Interviewer: The target is a histidine triad (HIT) family protein: MFARADCVFCAIEAGDAPAKIVARWLDAIAFTPLNPVTPGHTLVIPRVHVPDAVTDPAVTAATMHRAAGFAHEAFDHCNLITSVGEPATQTVFHLHIHVVPRTAGDGLLLPWTPQHAARYLTQD

The starting nanobody, numbered sequentially along its chain, is: QVQLVESGGGLVQAGGSLRLSCAASGRTSSLLAMGWFRQAQGKEREFVATIELLEDTTYYTNSVKGRFTISRDDATNTVYLQMNSLKPEDTAIYYCAAAVYWKNDDYSDPDEYHYWGQGTQVTVSS

Predicted complex (target, then binder):
């Protein structure tokens, strides 16, 4: 896969758009997202353009390998998250893995976090 | 964590050869690079050589090019420094170092490396 001219992550990889780069590998880079959700929230992307985690599993495996190594060095606790498609909240179609540092009581919700209580209250 | 253990240091005559080894253990699969630094008495730690483990790309400080060769054995997680044509100015403690990623693509900066060995003494007599 070659770089895409209309991809903001390709532009960041090429040095053509600004980003705070925090880690570099031959096959990947890591940078701070524009709106971090926790201190240290990091995006890890392959340098090659693939749209998501399911299109090229070999690239995904290599990218996750880098993300795991970075996360182990940087944080005691984190989520490693990638989303495939707009219904899963993907908005940039260049594979990216969120490294989301976590602390007890930080309030960040996941799919299995209890979050239905308000719905039941309105039914009564 | 990663642990690095150097071996192979010693006393050698000028013009001689020595081979250093650095055995890595622990979570070695995440390593990007392994390399060698040295520190002479009363001096700052200086870069000697590094190998990037994905494609075996090697880098050397200018004073050792053509005399030192860095190599690795992936089966044993060991990196070697073959030192030929040794000079008295090569006398130093040699440290093995390993990086998981680069902050600034500066393989010669000690602050880029996450793990360090205890060091092995190399003494080159005239």
């Amino acid at each position: 896969m070659f770089a895409r001219a209309d991809c903001v992550f390709c532009a960041i990889e090429a040095g053509d758009a600004p980003a705070k780069i925090v880690a570099r590998w031959l096959d990947a880079i890591a940078f701070t997202p524009l709106n971090p959700v926790t201190p240290g929230h990091t995006l890890v992307i392959p340098r090659v353009h693939v749209p998501d985690a399911v299109t090229d599993p070999a690239v995904t495996a290599a990218t996750m390998h880098r993300a795991a190594g970075f996360a182990h060095e940087a944080f005691d606790h984190c989520n490693l998250i990638t989303s495939v498609g707009e219904p899963a909240t993907q908005t940039v179609f260049h594979l990216h893995i969120h490294v989301v540092p976590r602390t007890a009581g930080d309030g960040l919700l996941l799919p299995w976090t209890p979050q239905h209580a308000a719905r039941y209250l309105t039914q009564d | 964590q990663v642990q690095l253990v150097e071996s192979g240091g010693g006393l050698v005559q000028a013009g001689g050869s020595l081979r250093l080894s650095c055995a890595a253990s622990g979570r070695t699969s995440s390593l990007l690079a392994m390399g060698w630094f040295r520190q002479a008495q009363g001096k700052e730690r200086e870069f000697v050589a590094t190998i990037e483990l994905l494609e075996d790309t090697t880098y050397y400080t200018n004073s050792v090019k053509g005399r030192f060769t860095i190599s690795r054995d992936d089966a044993t997680n060991t990196v070697y420094l073959q030192m030929n044509s040794l000079k008295p100015e090569d006398t130093a403690i040699y440290y093995c170092a390993a990086a998981v990623y680069w902050k600034n693509d500066d393989y010669s900066d000690p602050d880029e490396y996450h793990y360090w060995g205890q060091g092995t003494q190399v003494t080159v007599s005239s």

Designer: Every structure and effect on binding here is a computational prediction, not a measurement.

Interviewer: What happens with Trp102 to Asp and Lys103 to Tyr in the nanobody's CDR3?

Designer: The design ranks far worse. Both original residues hydrogen-bond to target Arg24 through their backbones, and the new pair yields no reliable placement. Side chains may influence whether the loop can present that backbone.

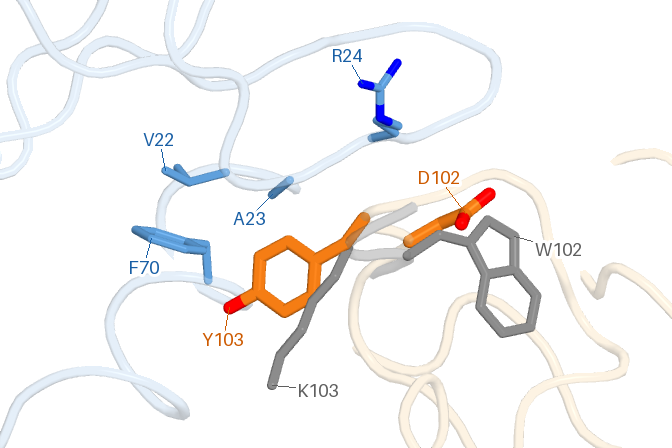
Trp102 to Asp and Lys103 to Tyr, overlaid near target Arg24, with old side chains gray, new ones orange and target residues blue. Dashes in these pictures mark polar contacts in a single prediction; the text counts only contacts that most of the models share.

Interviewer: And Arg27 to Ser, Leu54 to Ile, Tyr101 to Ala and Tyr115 to Val?

Designer: Predicted affinity is far lower, with the pose uncertain. In the parent sequence, these residues meet target His72, Leu26, a patch formed by Ala23, Trp25, Phe70 and Glu73, and Glu73 again, respectively. Shrinking three of them probably sacrifices both packing and hydrogen bonds.

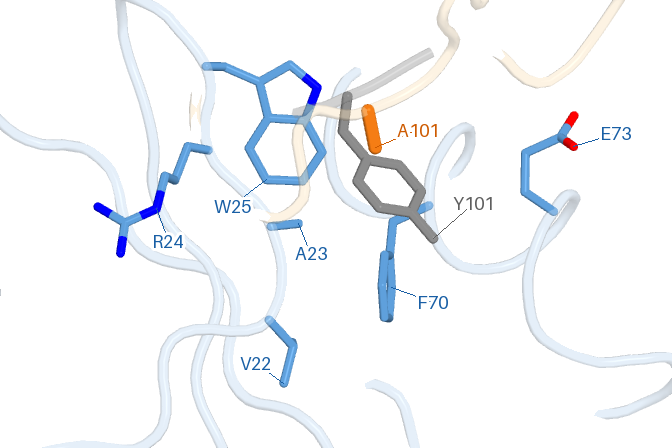
Tyr101 to Ala, overlaid near target Trp25 and Phe70.

Interviewer: What about Arg27 to Lys in CDR1, with Tyr115 to Phe in CDR3?

Designer: That scores far below the parent sequence and has no dependable pose. Arg27 hydrogen-bonds to target His72, and Tyr115 to target Glu73. Lysine keeps the charge but changes the geometry, while phenylalanine lacks the hydroxyl, so either bond could be the important loss.

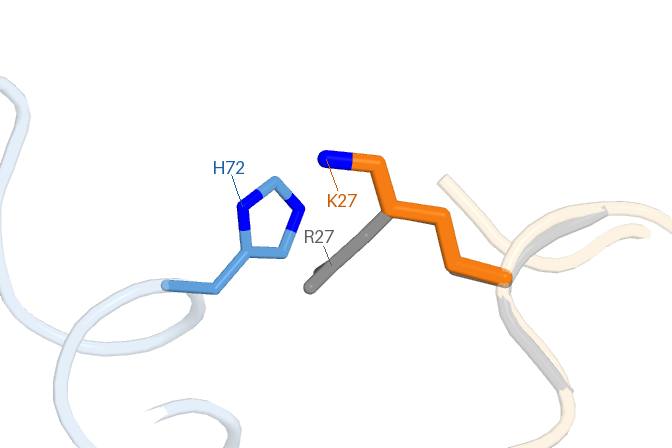
Arg27 to Lys, overlaid beside target His72.

Interviewer: Take Glu55 to Ser, Val100 to Leu, Tyr101 to Pro and Trp102 to Tyr.

Designer: These are predicted to impair binding severely, leaving the docking unresolved. Glu55 lies against target Leu26, while Val100 touches target Gly69 and Glu73 and bonds to Trp25 through its backbone. Proline next door removes an aromatic ring and may distort this stretch.

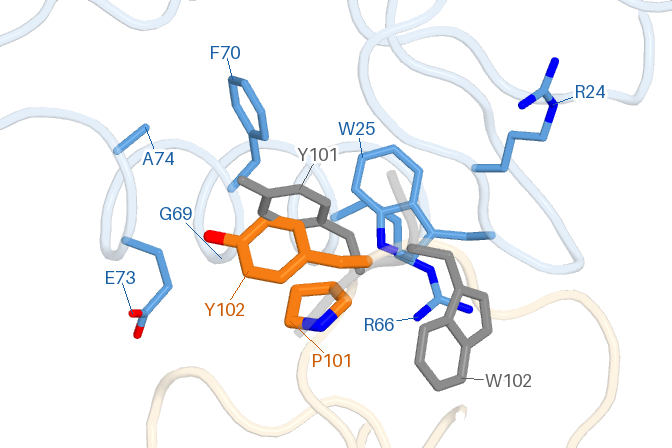
Tyr101 to Pro and Trp102 to Tyr near target Arg24, Trp25 and Phe70.

Interviewer: How about Leu32 to Pro, Leu54 to Ile, Glu55 to Asn and Tyr101 to Gly?

Designer: The design ranks far worse, without a credible pose. Leu32 and Tyr101 normally both touch target Trp25, while CDR2 residues 54 and 55 cover target Leu26. Proline and glycine plausibly strip the cover from Trp25 and alter both loops' flexibility.

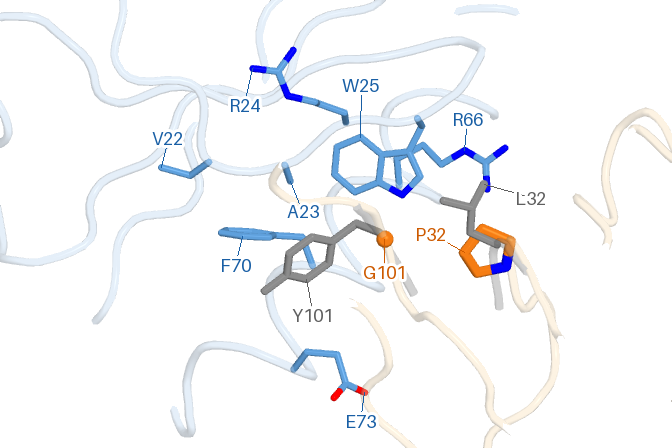
Tyr101 to Gly and Leu32 to Pro, overlaid around target Trp25.

Interviewer: Suppose we pair Tyr101 to Trp with Asp105 to Gln.

Designer: Expected affinity falls sharply, and no convincing complex emerges. Tryptophan may be too bulky for the tyrosine's site, but glutamine also cannot form Asp105's salt bridge with target Arg24.

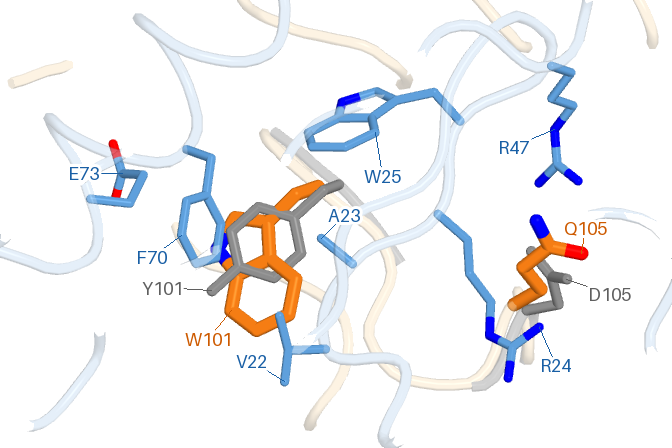
Tyr101 to Trp and Asp105 to Gln, overlaid near target Arg24 and Trp25.

Interviewer: And Val100 to Leu with Tyr101 to Asp?

Designer: It scores far below the parent sequence, with its placement in doubt. Aspartate brings negative charge to where the ring meets target Phe70 and Glu73, probably a poor match. Leucine might also crowd the target helix at Gly69.

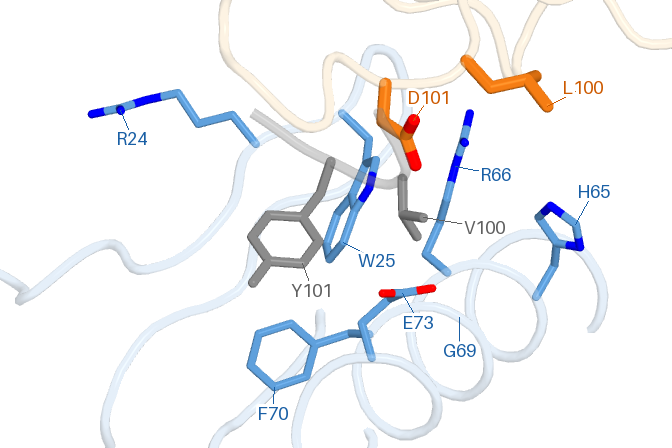
Tyr101 to Asp and Val100 to Leu near target Gly69, Phe70 and Glu73.

Interviewer: What do Glu55 to Asp and Tyr101 to Phe do?

Designer: This design ranks better and becomes the parent sequence. Phenylalanine keeps the tyrosine's contacts with target Ala23, Trp25, Phe70 and Glu73, suggesting that this largely nonpolar patch needs no hydroxyl. The shorter Asp55 only grazes target Leu26. The contacts don't explain the gain.

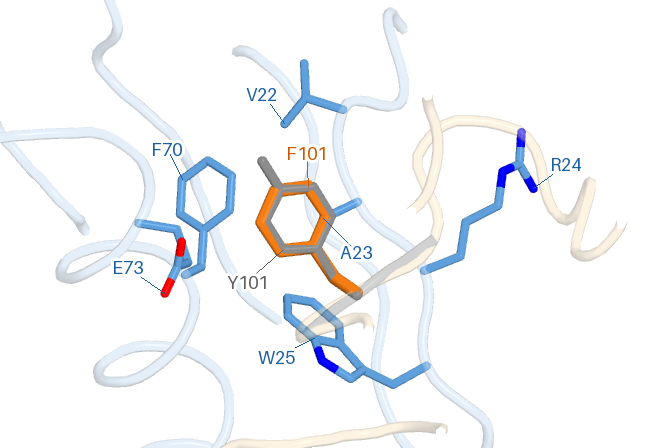
Tyr101 to Phe among target Ala23, Trp25, Phe70 and Glu73.

Interviewer: Now Ser30 to Val, Phe101 to Leu, Asp105 to Asn and Tyr115 to Arg?

Designer: Predicted affinity is much lower, and the pose is unreliable. Ser30 only brushes target His65 and Gly69. The other changes remove the flat ring at 101, the charge pairing with target Arg24 and the tyrosine bonded to target Glu73, any of which could matter.

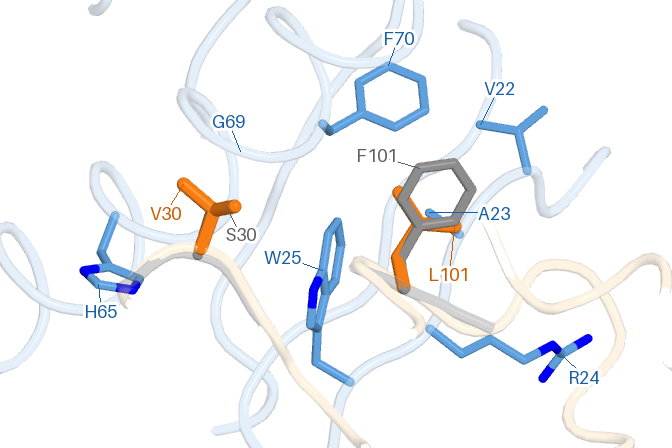
Phe101 to Leu and Ser30 to Val, overlaid near target Trp25 and Gly69.

Interviewer: Consider Glu52 to Val, Leu54 to Asp, Trp102 to Leu and Asp111 to Glu.

Designer: They are expected to enhance affinity, and all four carry forward. In CDR2, Val52 reaches target Leu26, where glutamate had no stable contact. Asp54 still touches Leu26 and adds a salt bridge to target Arg66. Leu102 preserves the backbone bond to target Arg24, and residue 111 still has no lasting contact. The CDR2 pair is the likeliest source of the gain.

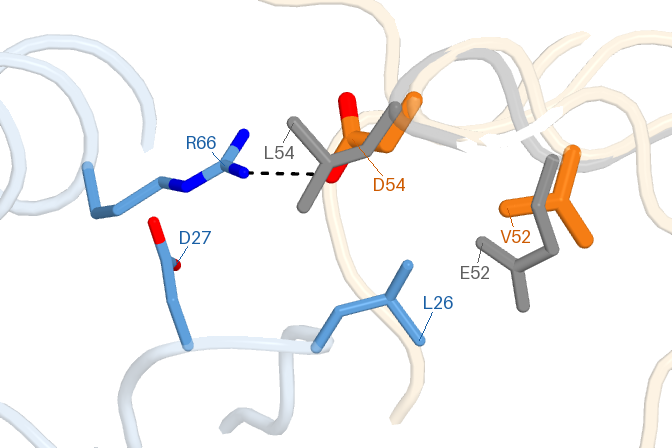
Leu54 to Asp and Glu52 to Val near target Leu26 and Arg66.

Interviewer: What about Arg27 to Lys with Phe101 to Ile?

Designer: That ranks far worse, with no trustworthy pose. Branched isoleucine may fit poorly where the ring meets target Trp25 and Phe70, and lysine may not reproduce arginine's hold on target His72.

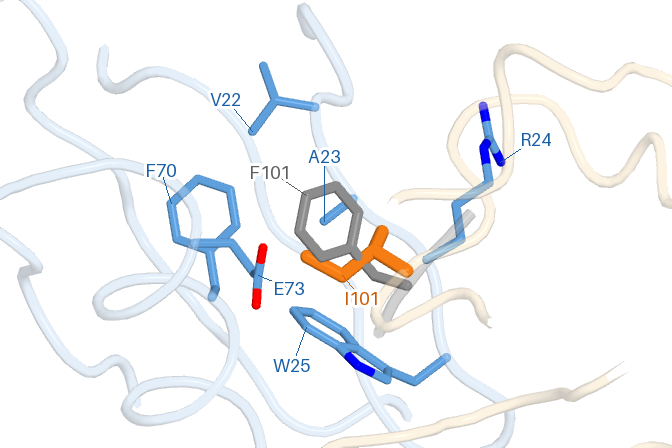
Phe101 to Ile, overlaid near target Trp25 and Phe70.

Interviewer: And Ser29 to Thr, Ser30 to Arg, Asp55 to Arg and Leu102 to Phe?

Designer: Binding is predicted to suffer greatly, and the docking is uncertain. Ser29's backbone bonds to target His65, with Ser30 alongside, so larger residues may crowd that helix. Arg55 also reverses a charge beside target Leu26, next to the Asp54 salt bridge.

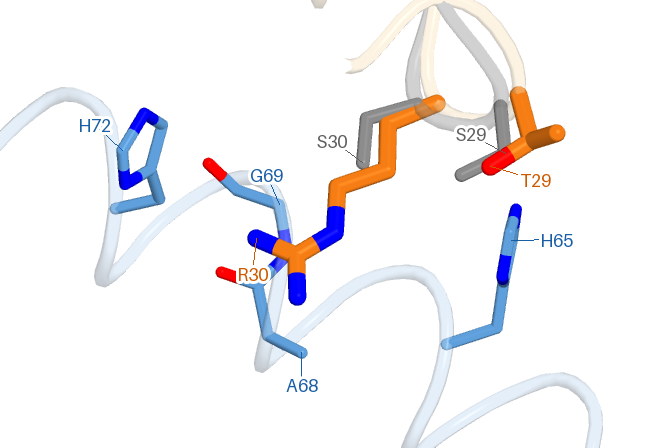
Ser30 to Arg and Ser29 to Thr, overlaid near target His65 and Gly69.

Interviewer: How does Leu102 to Phe fare with Lys103 to Val?

Designer: It scores above the parent sequence and replaces it. Both backbone bonds to target Arg24 persist, and Val103 gains contact with target Val22. Valine favors an extended backbone and offers a nonpolar surface, which may suit this target strand.

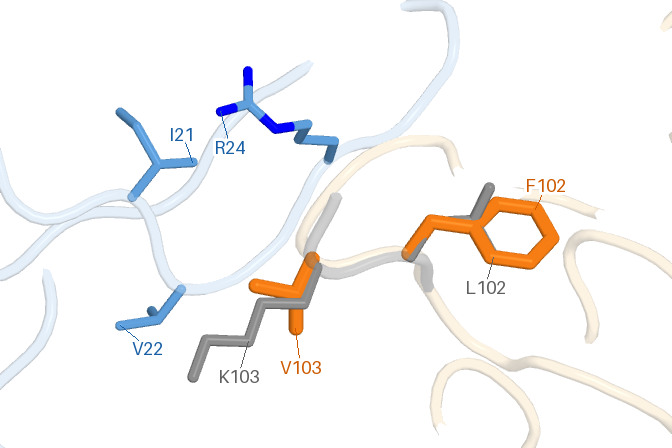
Lys103 to Val and Leu102 to Phe beside target Val22 and Arg24.

Interviewer: Take Ser30 to Asn, Asp54 to Leu, Phe101 to Asn and His114 to Asn.

Designer: Predicted affinity drops steeply, with no secure pose. Ser30 and His114 make only glancing contacts. Likelier causes are losing Asp54's salt bridge to target Arg66 and replacing the ring at 101 with a small polar group.

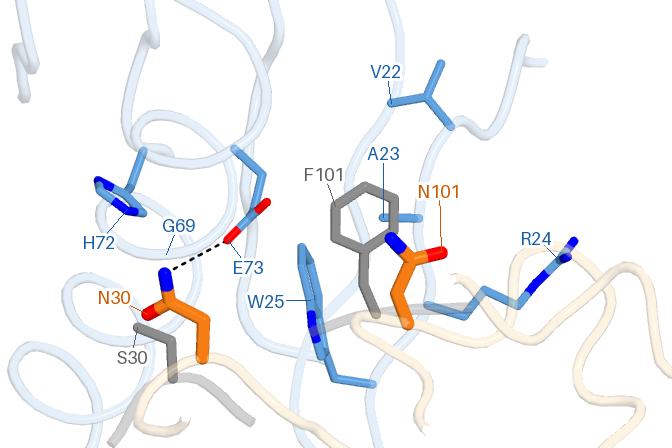
Phe101 to Asn and Ser30 to Asn near target Trp25 and Gly69.

Interviewer: What about Ser30 to Leu with Phe101 to Tyr?

Designer: The design ranks far worse. Yet Tyr101 touches the same patch as phenylalanine, and Leu30 now rests against target Gly69 and His72. The contacts don't account for the drop, and added contact alone is no guarantee.

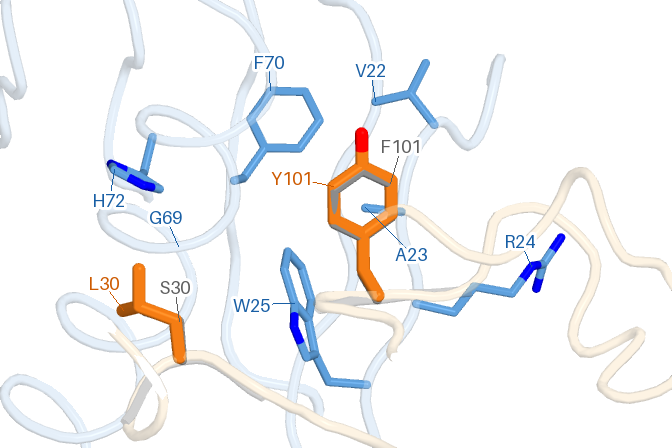
Phe101 to Tyr and Ser30 to Leu near target Phe70 and His72.

Interviewer: And Arg27 to Thr with Val103 to Tyr?

Designer: The pair is expected to reduce affinity. Short Thr27 loses the hydrogen bond to target His72 and scarcely reaches it. Tyr103 keeps the backbone bond to target Arg24 but loses contact with Val22. Either loss could contribute.

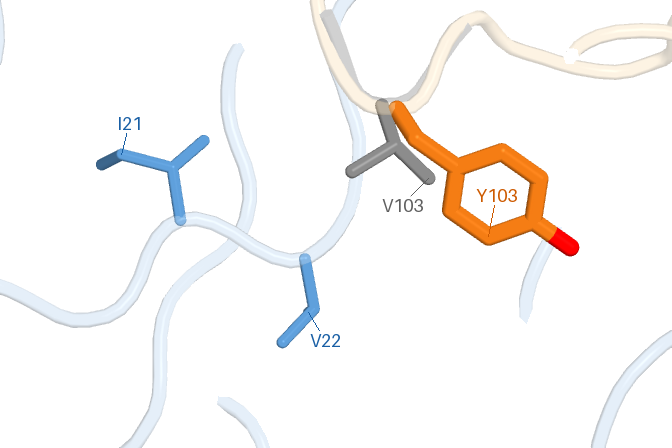
Val103 to Tyr beside target Ile21 and Val22.

Interviewer: What happens with Phe102 to Trp and Val103 to Asp?

Designer: It scores far below the parent sequence, and its position is unresolved. Both parent residues bond to target Arg24. Tryptophan does so in the starting design too, so suspicion falls on aspartate, which places a charge beside nonpolar target Val22.

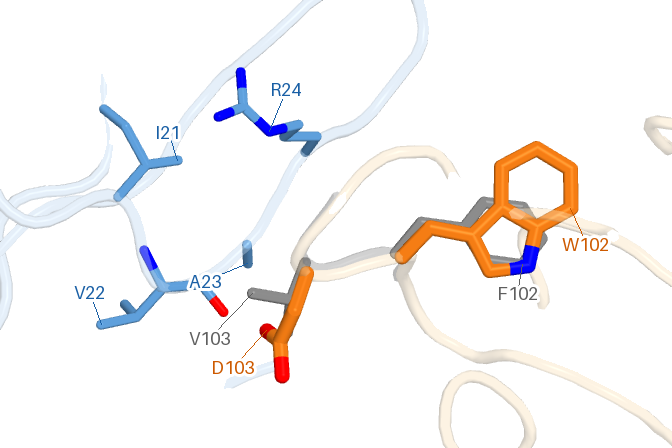
Phe102 to Trp and Val103 to Asp, overlaid near target Val22 and Arg24.

Interviewer: Which design is best overall?

Designer: The one combining Glu52 to Val, Leu54 to Asp, Glu55 to Asp, Tyr101 to Phe, Trp102 to Phe, Lys103 to Val and Asp111 to Glu. It ranks far better than the start, with a confidently predicted interface: QVQLVESGGGLVQAGGSLRLSCAASGRTSSLLAMGWFRQAQGKEREFVATIVLDDDTTYYTNSVKGRFTISRDDATNTVYLQMNSLKPEDTAIYYCAAAVFFVNDDYSDPEEYHYWGQGTQVTVSS

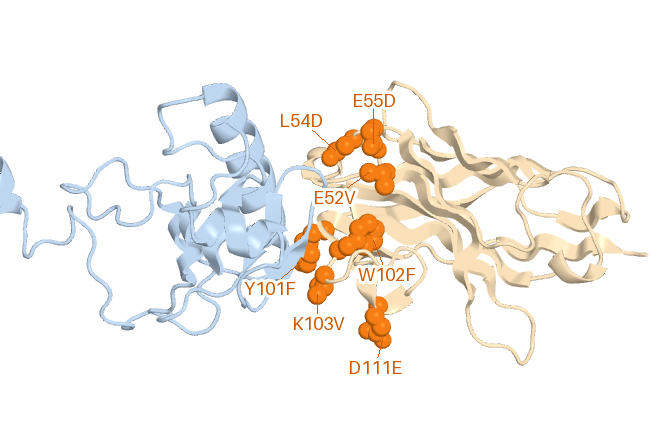
The final complex, with target pale blue, binder pale orange and changed side chains as orange spheres.

Interviewer: What does this target want from a binder?

Designer: The predictions favor a CDR3 whose residues 100, 102 and 103 make backbone hydrogen bonds to target Trp25 and Arg24. Phenylalanine at 101 suits the patch around target Trp25 and Phe70, and valines at 100 and 103 fit beside target Gly69 and Val22. Position 102 accepts several hydrophobic residues.

Around that core, they favor Asp54 for target Arg66, Arg27 for His72, Tyr115 for Glu73 and Leu32 for Trp25. Asp105 stays against target Arg24, though its salt bridge is absent from the final model.

They disfavor nonaromatic residues or tryptophan at 101, aspartate at 102 or 103, replacing Arg27 and enlarging Ser30. Because changes always come in groups, each of these preferences remains an inference.